Client: The target is archaeal ribonuclease P protein component 4: MRRRKDAQKARDLALQRMERLFSLAAAAAQELHPERSDRYVQIARQISTRTRVRMPRHLKRLFCKHCGGFLSPSSARVRLHDGVLTSTCLRCEKQTRRPYYAKKGANAR

The starting nanobody, numbered sequentially along its chain, is: QLQLVESGGGLVQAGGSMRLSCAASRNFFPFMMGWHRQAPGKQRELVAKIDLWLAEYADSVKGRFTISRDNTKNTVYLQMNSLKVEDTAVYYCAAYSYYDGKEYWGQGTQVTVSS

This is the structural model for those sequences.
Amino acid sequence: MRRRKDAQKARDLALQRMERLFSLAAAAAQELHPERSDRYVQIARQISTRTRVRMPRHLKRLFCKHCGGFLSPSSARVRLHDGVLTSTCLRCEKQTRRPYYAKKGANAR
Amino acid sequence: QLQLVESGGGLVQAGGSMRLSCAASRNFFPFMMGWHRQAPGKQRELVAKIDLWLAEYADSVKGRFTISRDNTKNTVYLQMNSLKVEDTAVYYCAAYSYYDGKEYWGQGTQVTVSS
């Protein structure tokens, strides 16, 4: 049905925009502009809310769900242990634990 | 589409060092990046991978190889130190997209370690 194809195109566009914003956030953080990184994350979260497209898990682990800041080596400590990704936000000191799912391709090799 | 191009391979004496580079045609930050190698007569094997800033290594290269990335240059690196003859292989850069589940592979660069 045409409405199903239109919804899928809108979802794909929202996801592409979110990924581009997180790429910009990572570059800005590496260039020591954390305020720009946080701004890109805020825009990506607004896209997710406005479009009702859930942010993918691999992007959710790139910001603190408590304070909303972009997570970088200077703003977070992350550990992977027994399939659990543990992130500690160094801004608010809150910890988040998430299952870490390697895709089948990565696991196959 | 993501295109990956490896460079930096060549001939090096055992005990030496070499740095491989993998340039991507666009931003790759959401991807898991990795280096694989295939020696003559052997199966291709994972050498190192990096996701976020977390790196994992094959046991045979731990302490000698370091994977890193530069998000401003869309480039991932493999620093190889204390090279051994058994490190001789074609080294491939690979990316795994969490978005569509696809894998992207470079053409490979030859590394030859002589005794």
């Amino acid at each position: 049905m045409r409405r199903r194809k239109d919804a899928q195109k809108a979802r794909d566009l929202a996801l592409q925009r979110m990924e581009r914003l997180f790429s910009l956030a990572a570059a800005a953080a590496q260039e020591l502009h954390p305020e720009r990184s946080d701004r890109y994350v805020q825009i990506a979260r607004q896209i997710s809310t406005r479009t009702r497209v859930r942010m993918p898990r691999h992007l959710k682990r790139l910001f603190c769900k408590h304070c909303g800041g972009f997570l970088s080596p200077s703003s977070a400590r992350v550990r992977l242990h027994d399939g659990v990704l543990t992130s500690t936000c160094l801004r608010c000191e809150k910890q988040t634990r998430r299952p870490y799912y390697a895709k089948k391709g990565a696991n196959a090799r | 589409q993501l295109q990956l191009v490896e460079s930096g391979g060549g001939l090096v004496q055992a005990g030496g060092s070499m740095r491989l580079s993998c340039a991507a045609s666009r931003n790759f930050f959401p991807f898991m990046m990795g280096w694989h190698r295939q020696a003559p007569g052997k199966q291709r094997e994972l050498v190192a991978k990096i996701d976020l800033w977390l790196a994992e290594y094959a046991d045979s290269v731990k302490g000698r190889f370091t994977i890193s990335r530069d998000n401003t240059k869309n480039t991932v690196y493999l620093q190889m130190n204390s090279l051994k003859v058994e490190d001789t292989a074609v080294y491939y850069c690979a990316a795994y997209s969490y978005y569509d589940g696809k894998e992207y592979w470079g053409q490979g660069t030859q590394v030859t370690v002589s005794s």

Consultant: All structures and outcomes here come from comparing computer predictions of the interface, not from measurements.

Client: What does W53Q+L54Y do in the binder's CDR2?

Consultant: W53 lies against the target's L71, S72, P73, A76 and V78, and L54 also touches V78. The mutant ranks far lower, and the model cannot place it reliably. Glutamine probably cannot replace the broad tryptophan ring, though the larger tyrosine may share the blame.

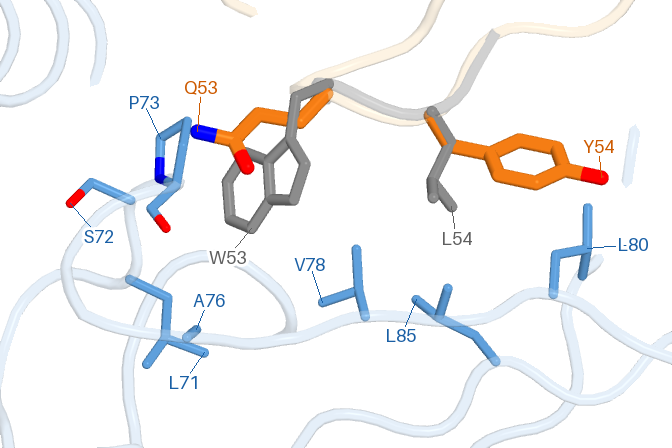
W53Q+L54Y overlaid on the parent pose near target P73 and V78, with old side chains gray, new ones orange and target residues blue. Dashes in these pictures mark polar contacts in a single prediction; the text counts only contacts that most of the models share.

Client: How about M32V+Y96W?

Consultant: M32 in CDR1 grazes target Y100, while Y96 in CDR3 rests on target K103. By the model, this pair is less likely to bind. V32 meets target N107, including through a backbone hydrogen bond, and W96 lies over target K104 and G105, while binder W53 loses target A76. These contacts don't clearly explain the drop.

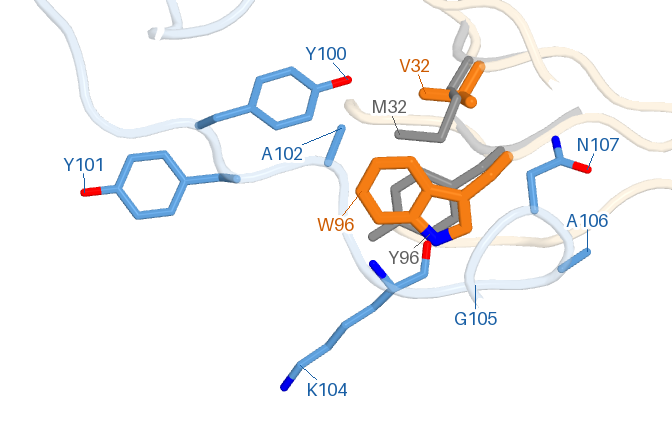
M32V+Y96W beside target Y100, K104, G105 and N107.

Client: And F29E, in CDR1?

Consultant: F29 sits against the target's helical residues A26 and L62. With glutamate there, the design ranks much lower and has no dependable pose. A charge is presumably costly to bury against such nonpolar side chains.

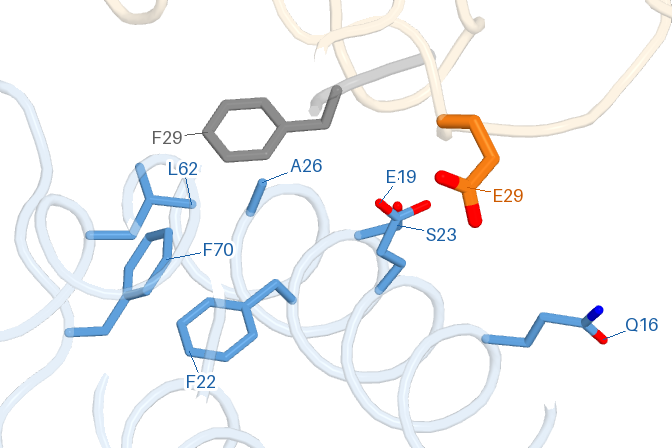
F29E superimposed on the parent pose, with target A26, L62 and F70.

Client: What happens with M32F?

Consultant: The methionine has only that glancing contact with target Y100. The mutant is far less likely to bind in the prediction, which settles on no trustworthy arrangement. A rigid ring may not fit where a flexible chain does.

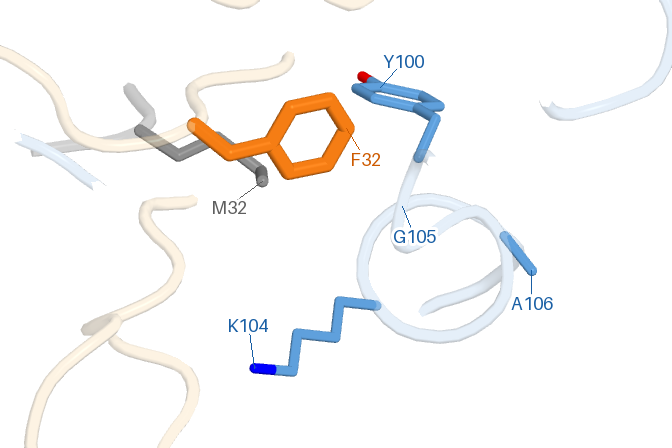
M32F near target Y100, K104 and A106.

Client: What about Y98W+Y99R in CDR3?

Consultant: Y98 touches target H58 and hydrogen-bonds to target Y100, and Y99 leans on target L15. This mutant ranks higher and becomes the parent sequence. W98 keeps H58 and trades the hydrogen bond for contact with target Y101 and A102. R99 keeps L15 and adds a salt bridge to target E19. Arginine plausibly suits a helix offering both nonpolar surface and negative charge, but the two changes can't be credited separately.

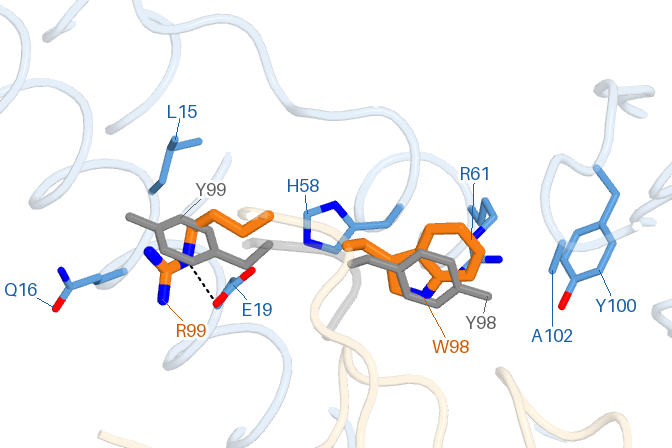
Y98W+Y99R with target L15, E19, H58 and A102.

Client: From there, how does E56Y+R99N fare?

Consultant: E56 in CDR2 just brushes target L80, and R99 holds target L15 and E19. The ranking falls steeply, and no convincing complex emerges. Asparagine is short and neutral, so losing the salt bridge is a likely cause, although Y56 could contribute.

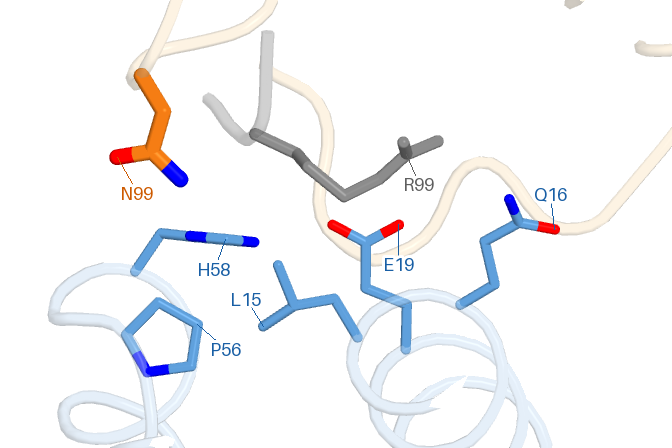
R99N placed on the parent pose, beside target L15, Q16 and E19.

Client: What does L52A do?

Consultant: In the current parent sequence, this CDR2 leucine contacts target R61, L62 and L85. The alanine version is more likely to bind, by the model, and is carried forward. A52 hardly reaches L62, and binder P30 and L54 lose target L59 and V78, respectively. Meanwhile, framework H36 gains a hydrogen bond to the backbone of target A106. Perhaps the smaller side chain relieves crowding and lets the binder settle differently.

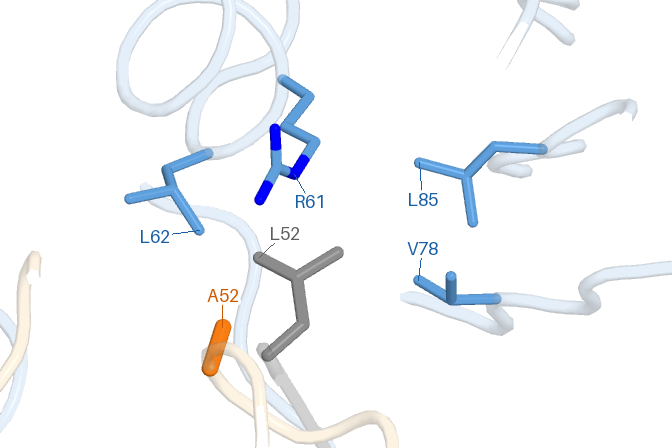
L52A among target R61, L62, V78 and L85.

Client: And F29V?

Consultant: F29 now nestles among target S23, A26, L62 and F70. Valine puts the design far below the parent sequence. It touches only target F22 and S23, and binder H36 and K49 lose their hydrogen bonds to the backbone of the target's tail. It seems too short to span the gap to L62 and F70.

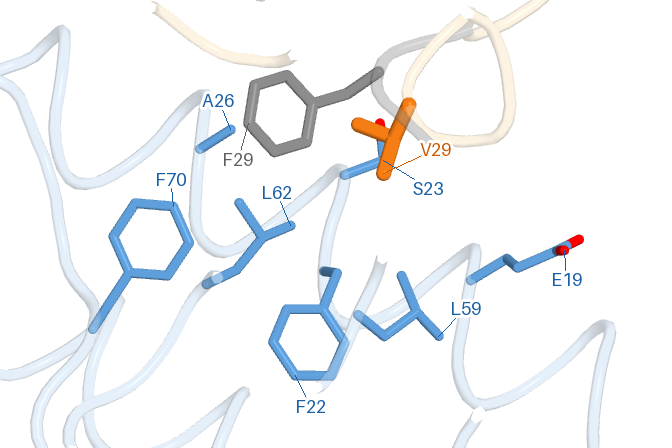
F29V facing target F22, S23, L62 and F70.

Client: How does W53E+E103L compare?

Consultant: W53 covers target F70, S72 and P73. E103 in CDR3 lies along target G105 and A106, hydrogen-bonding to the A106 backbone. Predicted binding becomes far less likely, with no reliable placement. Either change could be responsible, since one puts a charge on a largely nonpolar patch and the other removes a hydrogen-bonding side chain.

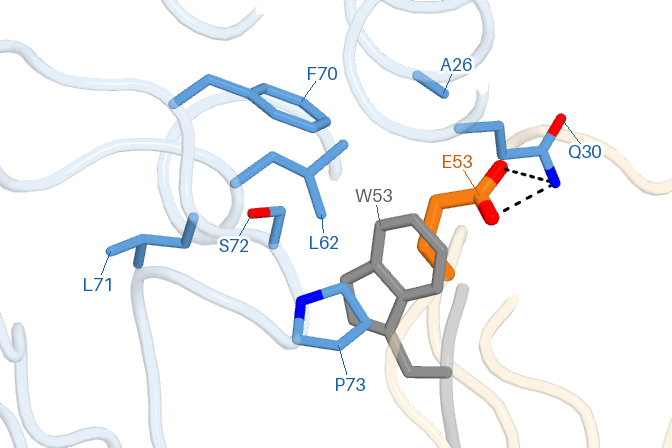
W53E next to target F70, S72 and P73.

Client: What about D51Q+R99Q?

Consultant: D51 in CDR2 forms a salt bridge with target R61 and both touches and hydrogen-bonds to target Y100. R99 pairs with target E19 and contacts L15. This mutant ranks much lower, and its position on the target is uncertain. Glutamine can make hydrogen bonds but not salt bridges, so the loss of one or both charge pairs probably matters.

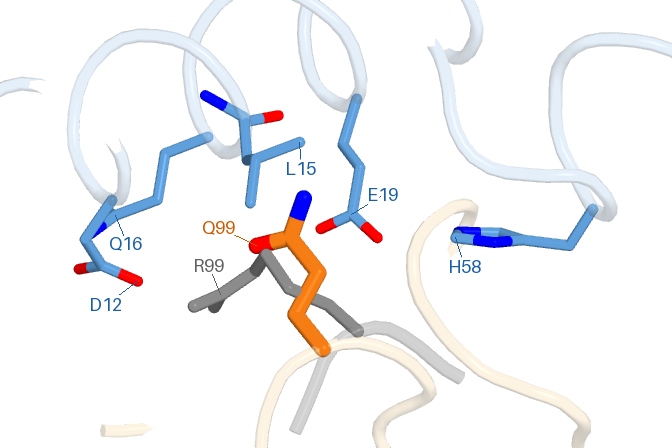
R99Q overlaid on the parent pose near target D12, L15 and E19.

Client: And R99K+E103D, which keeps both charges?

Consultant: R99 again starts on target L15 and E19, and E103 on target G105 and A106. The model finds the mutant far less likely to bind. The pose shifts: K99 pairs with target D12 instead, D103 has no stable partner, and binder M32 and H36 lose hydrogen bonds to target N107 and A106. Charge alone appears insufficient, with reach and shape counting too.

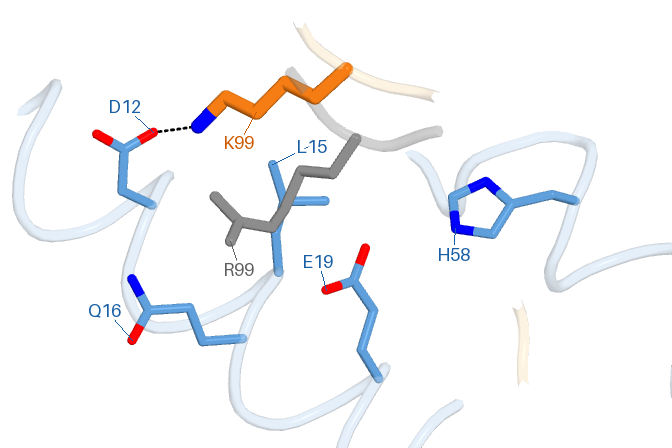
R99K alongside target D12, L15 and E19.

Client: What does F29I give?

Consultant: It replaces the ring that meets target S23, A26, L62 and F70, and the result is a large drop in rank. Like valine, isoleucine reaches only target F22 and S23, and framework T72 also loses target Q30. The site seems to need phenylalanine's length and flat shape as well as its hydrophobicity.

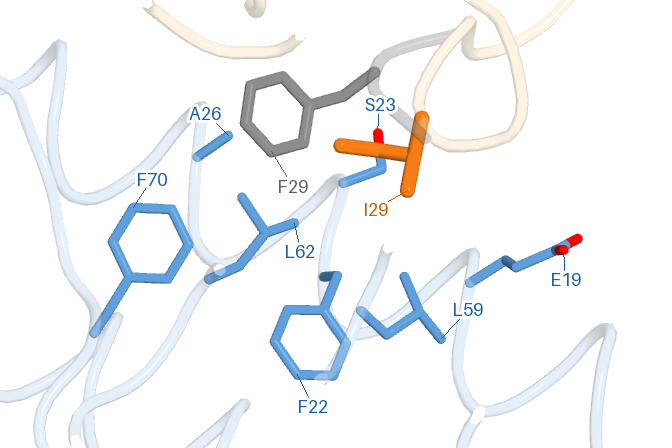
F29I with target F22, S23, A26 and F70.

Client: How about W98Y+E103D?

Consultant: W98 contacts target H58, Y101 and A102, while E103 holds target G105 and A106. This combination ranks higher and becomes the parent sequence. Y98 keeps only H58, D103 preserves the glutamate's contacts and backbone hydrogen bond, and binder H36 loses its bond to A106, so the contacts don't account for the gain. Since D103 is acceptable here, lysine looks the likelier problem in R99K+E103D, though the backgrounds differ.

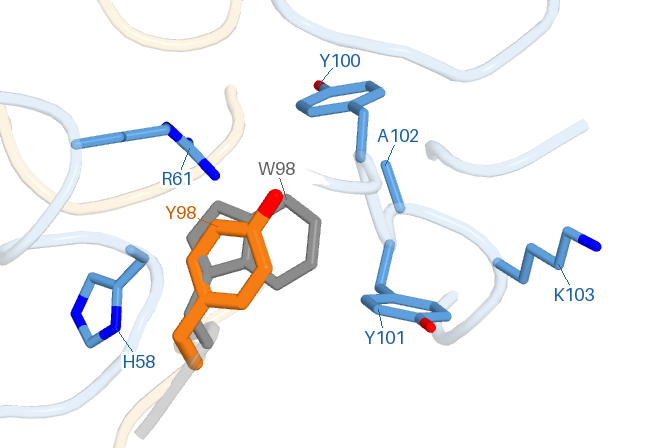
W98Y near target H58, Y101 and A102.

Client: What happens with Y96F?

Consultant: Y96 now rests on target K104 and G105. The ranking is essentially unchanged, so the parent sequence stays. Phenylalanine makes the same contacts, suggesting that the hydroxyl adds little.

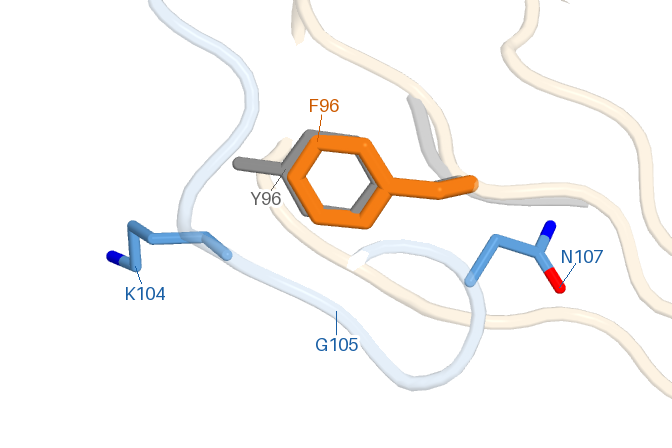
Y96F beside target K104, G105 and N107.

Client: And F29D+Y98I?

Consultant: F29 occupies its site among target S23, A26, L62 and F70, and Y98 touches target H58. This mutant is far less likely to bind, by the model, and lacks a credible pose. That fits the earlier result with a negative charge at position 29, though removing the ring at 98 may add to it.

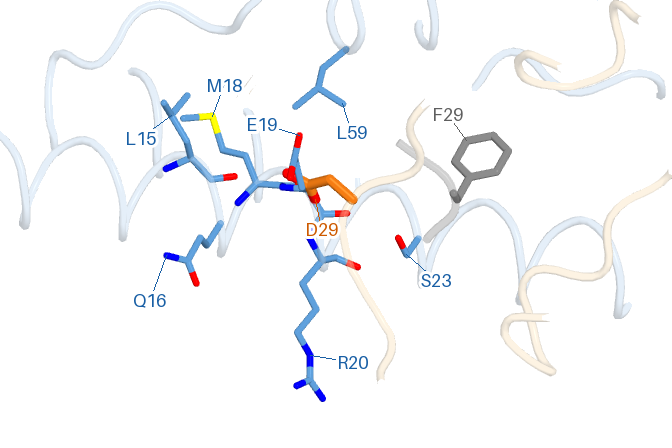
F29D superimposed on the parent pose near target E19, S23 and L59.

Client: How does Y96H do?

Consultant: In place of the tyrosine on target K104 and G105, histidine ranks about level and is not carried forward. It keeps both contacts, and binder H36 regains its hydrogen bond to target A106. A smaller, more polar ring apparently serves as well on this loop.

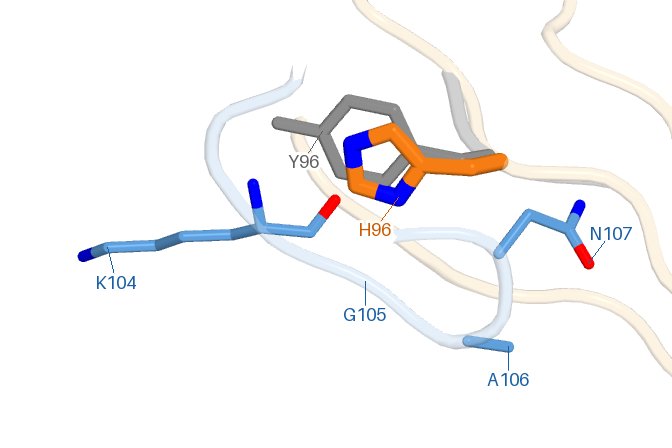
Y96H with target K104, G105 and A106.

Client: What about D51I?

Consultant: D51 has its salt bridge to target R61 and its hydrogen bond to target Y100. Isoleucine sends the design far down the ranking. It contacts target Y101 instead, while binder E56 takes up a hydrogen bond to Y100 and binder R99 loses a salt bridge it has with target D12 in the parent sequence. The new contacts seem a poor substitute for the aspartate's charge pairing.

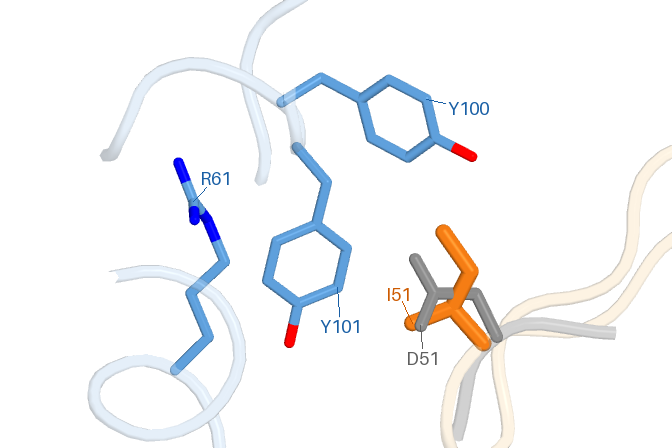
D51I facing target R61, Y100 and Y101.

Client: And M32I?

Consultant: M32 now touches target A102 and N107, with a backbone hydrogen bond to N107. The model rates the mutant about as likely to bind, and methionine stays. I32 loses A102 but keeps both interactions with N107, which binder K49 now also presses against. A backbone bond can probably survive a side-chain swap, provided the replacement fits.

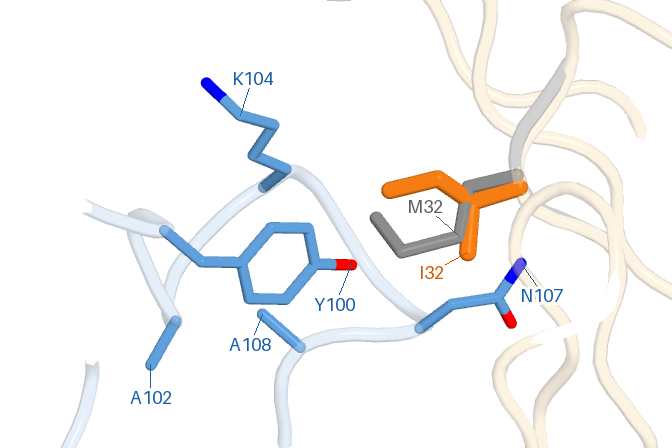
M32I near target A102 and N107.

Client: What does Y96P do?

Consultant: It removes the ring lying on target K104 and G105, and the mutant ranks far lower. P96 only skims target N107, and binder P30 and R99 lose their packing against target E19. Besides offering less surface, proline may distort the CDR3 backbone.

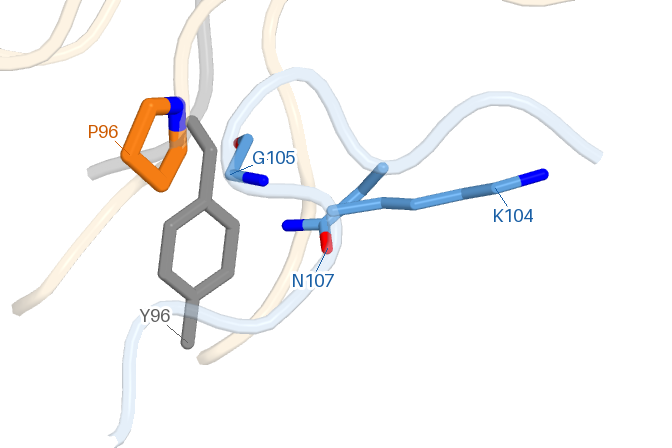
Y96P alongside target K104, G105 and N107.

Client: Which design ranks highest overall?

Consultant: The one carrying L52A+Y99R+E103D, with position 98 back to tyrosine. It ranks far above the start, and its interface is predicted with confidence. Its sequence is: QLQLVESGGGLVQAGGSMRLSCAASRNFFPFMMGWHRQAPGKQRELVAKIDAWLAEYADSVKGRFTISRDNTKNTVYLQMNSLKVEDTAVYYCAAYSYRDGKDYWGQGTQVTVSS

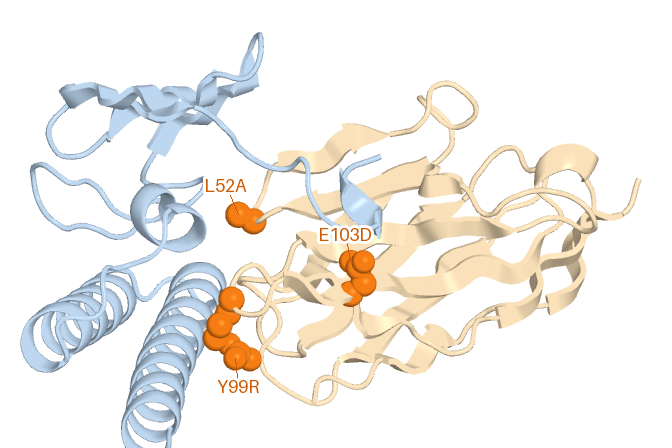
The whole final complex, with the target pale blue, the binder pale orange and the side chains of L52A+Y99R+E103D as orange spheres.

Client: So what does this target want from a binder?

Consultant: The predictions favor aromatic anchors supported by charge pairs. Binder F29 spans target S23, A26, L62 and F70, and W53 covers target F70, S72 and P73. Binder D51 engages target R61 and Y100, while R99 lies along target L15 and Q16 and forms salt bridges with D12 and E19. The case is firmest for F29 and D51, because positions 53 and 99 change only alongside others.

Around these, the model prefers a small alanine at 52, and Y98 together with D103, which meet target H58 and the target's tail at G105 and A106, respectively. Binder position 96 accepts tyrosine, phenylalanine or histidine, and position 32 methionine or isoleucine. The predictions argue against acidic or branched aliphatic residues at 29, phenylalanine at 32, proline at 96 and removing the charge at 51, and more tentatively against giving up W53 or replacing R99, even with lysine.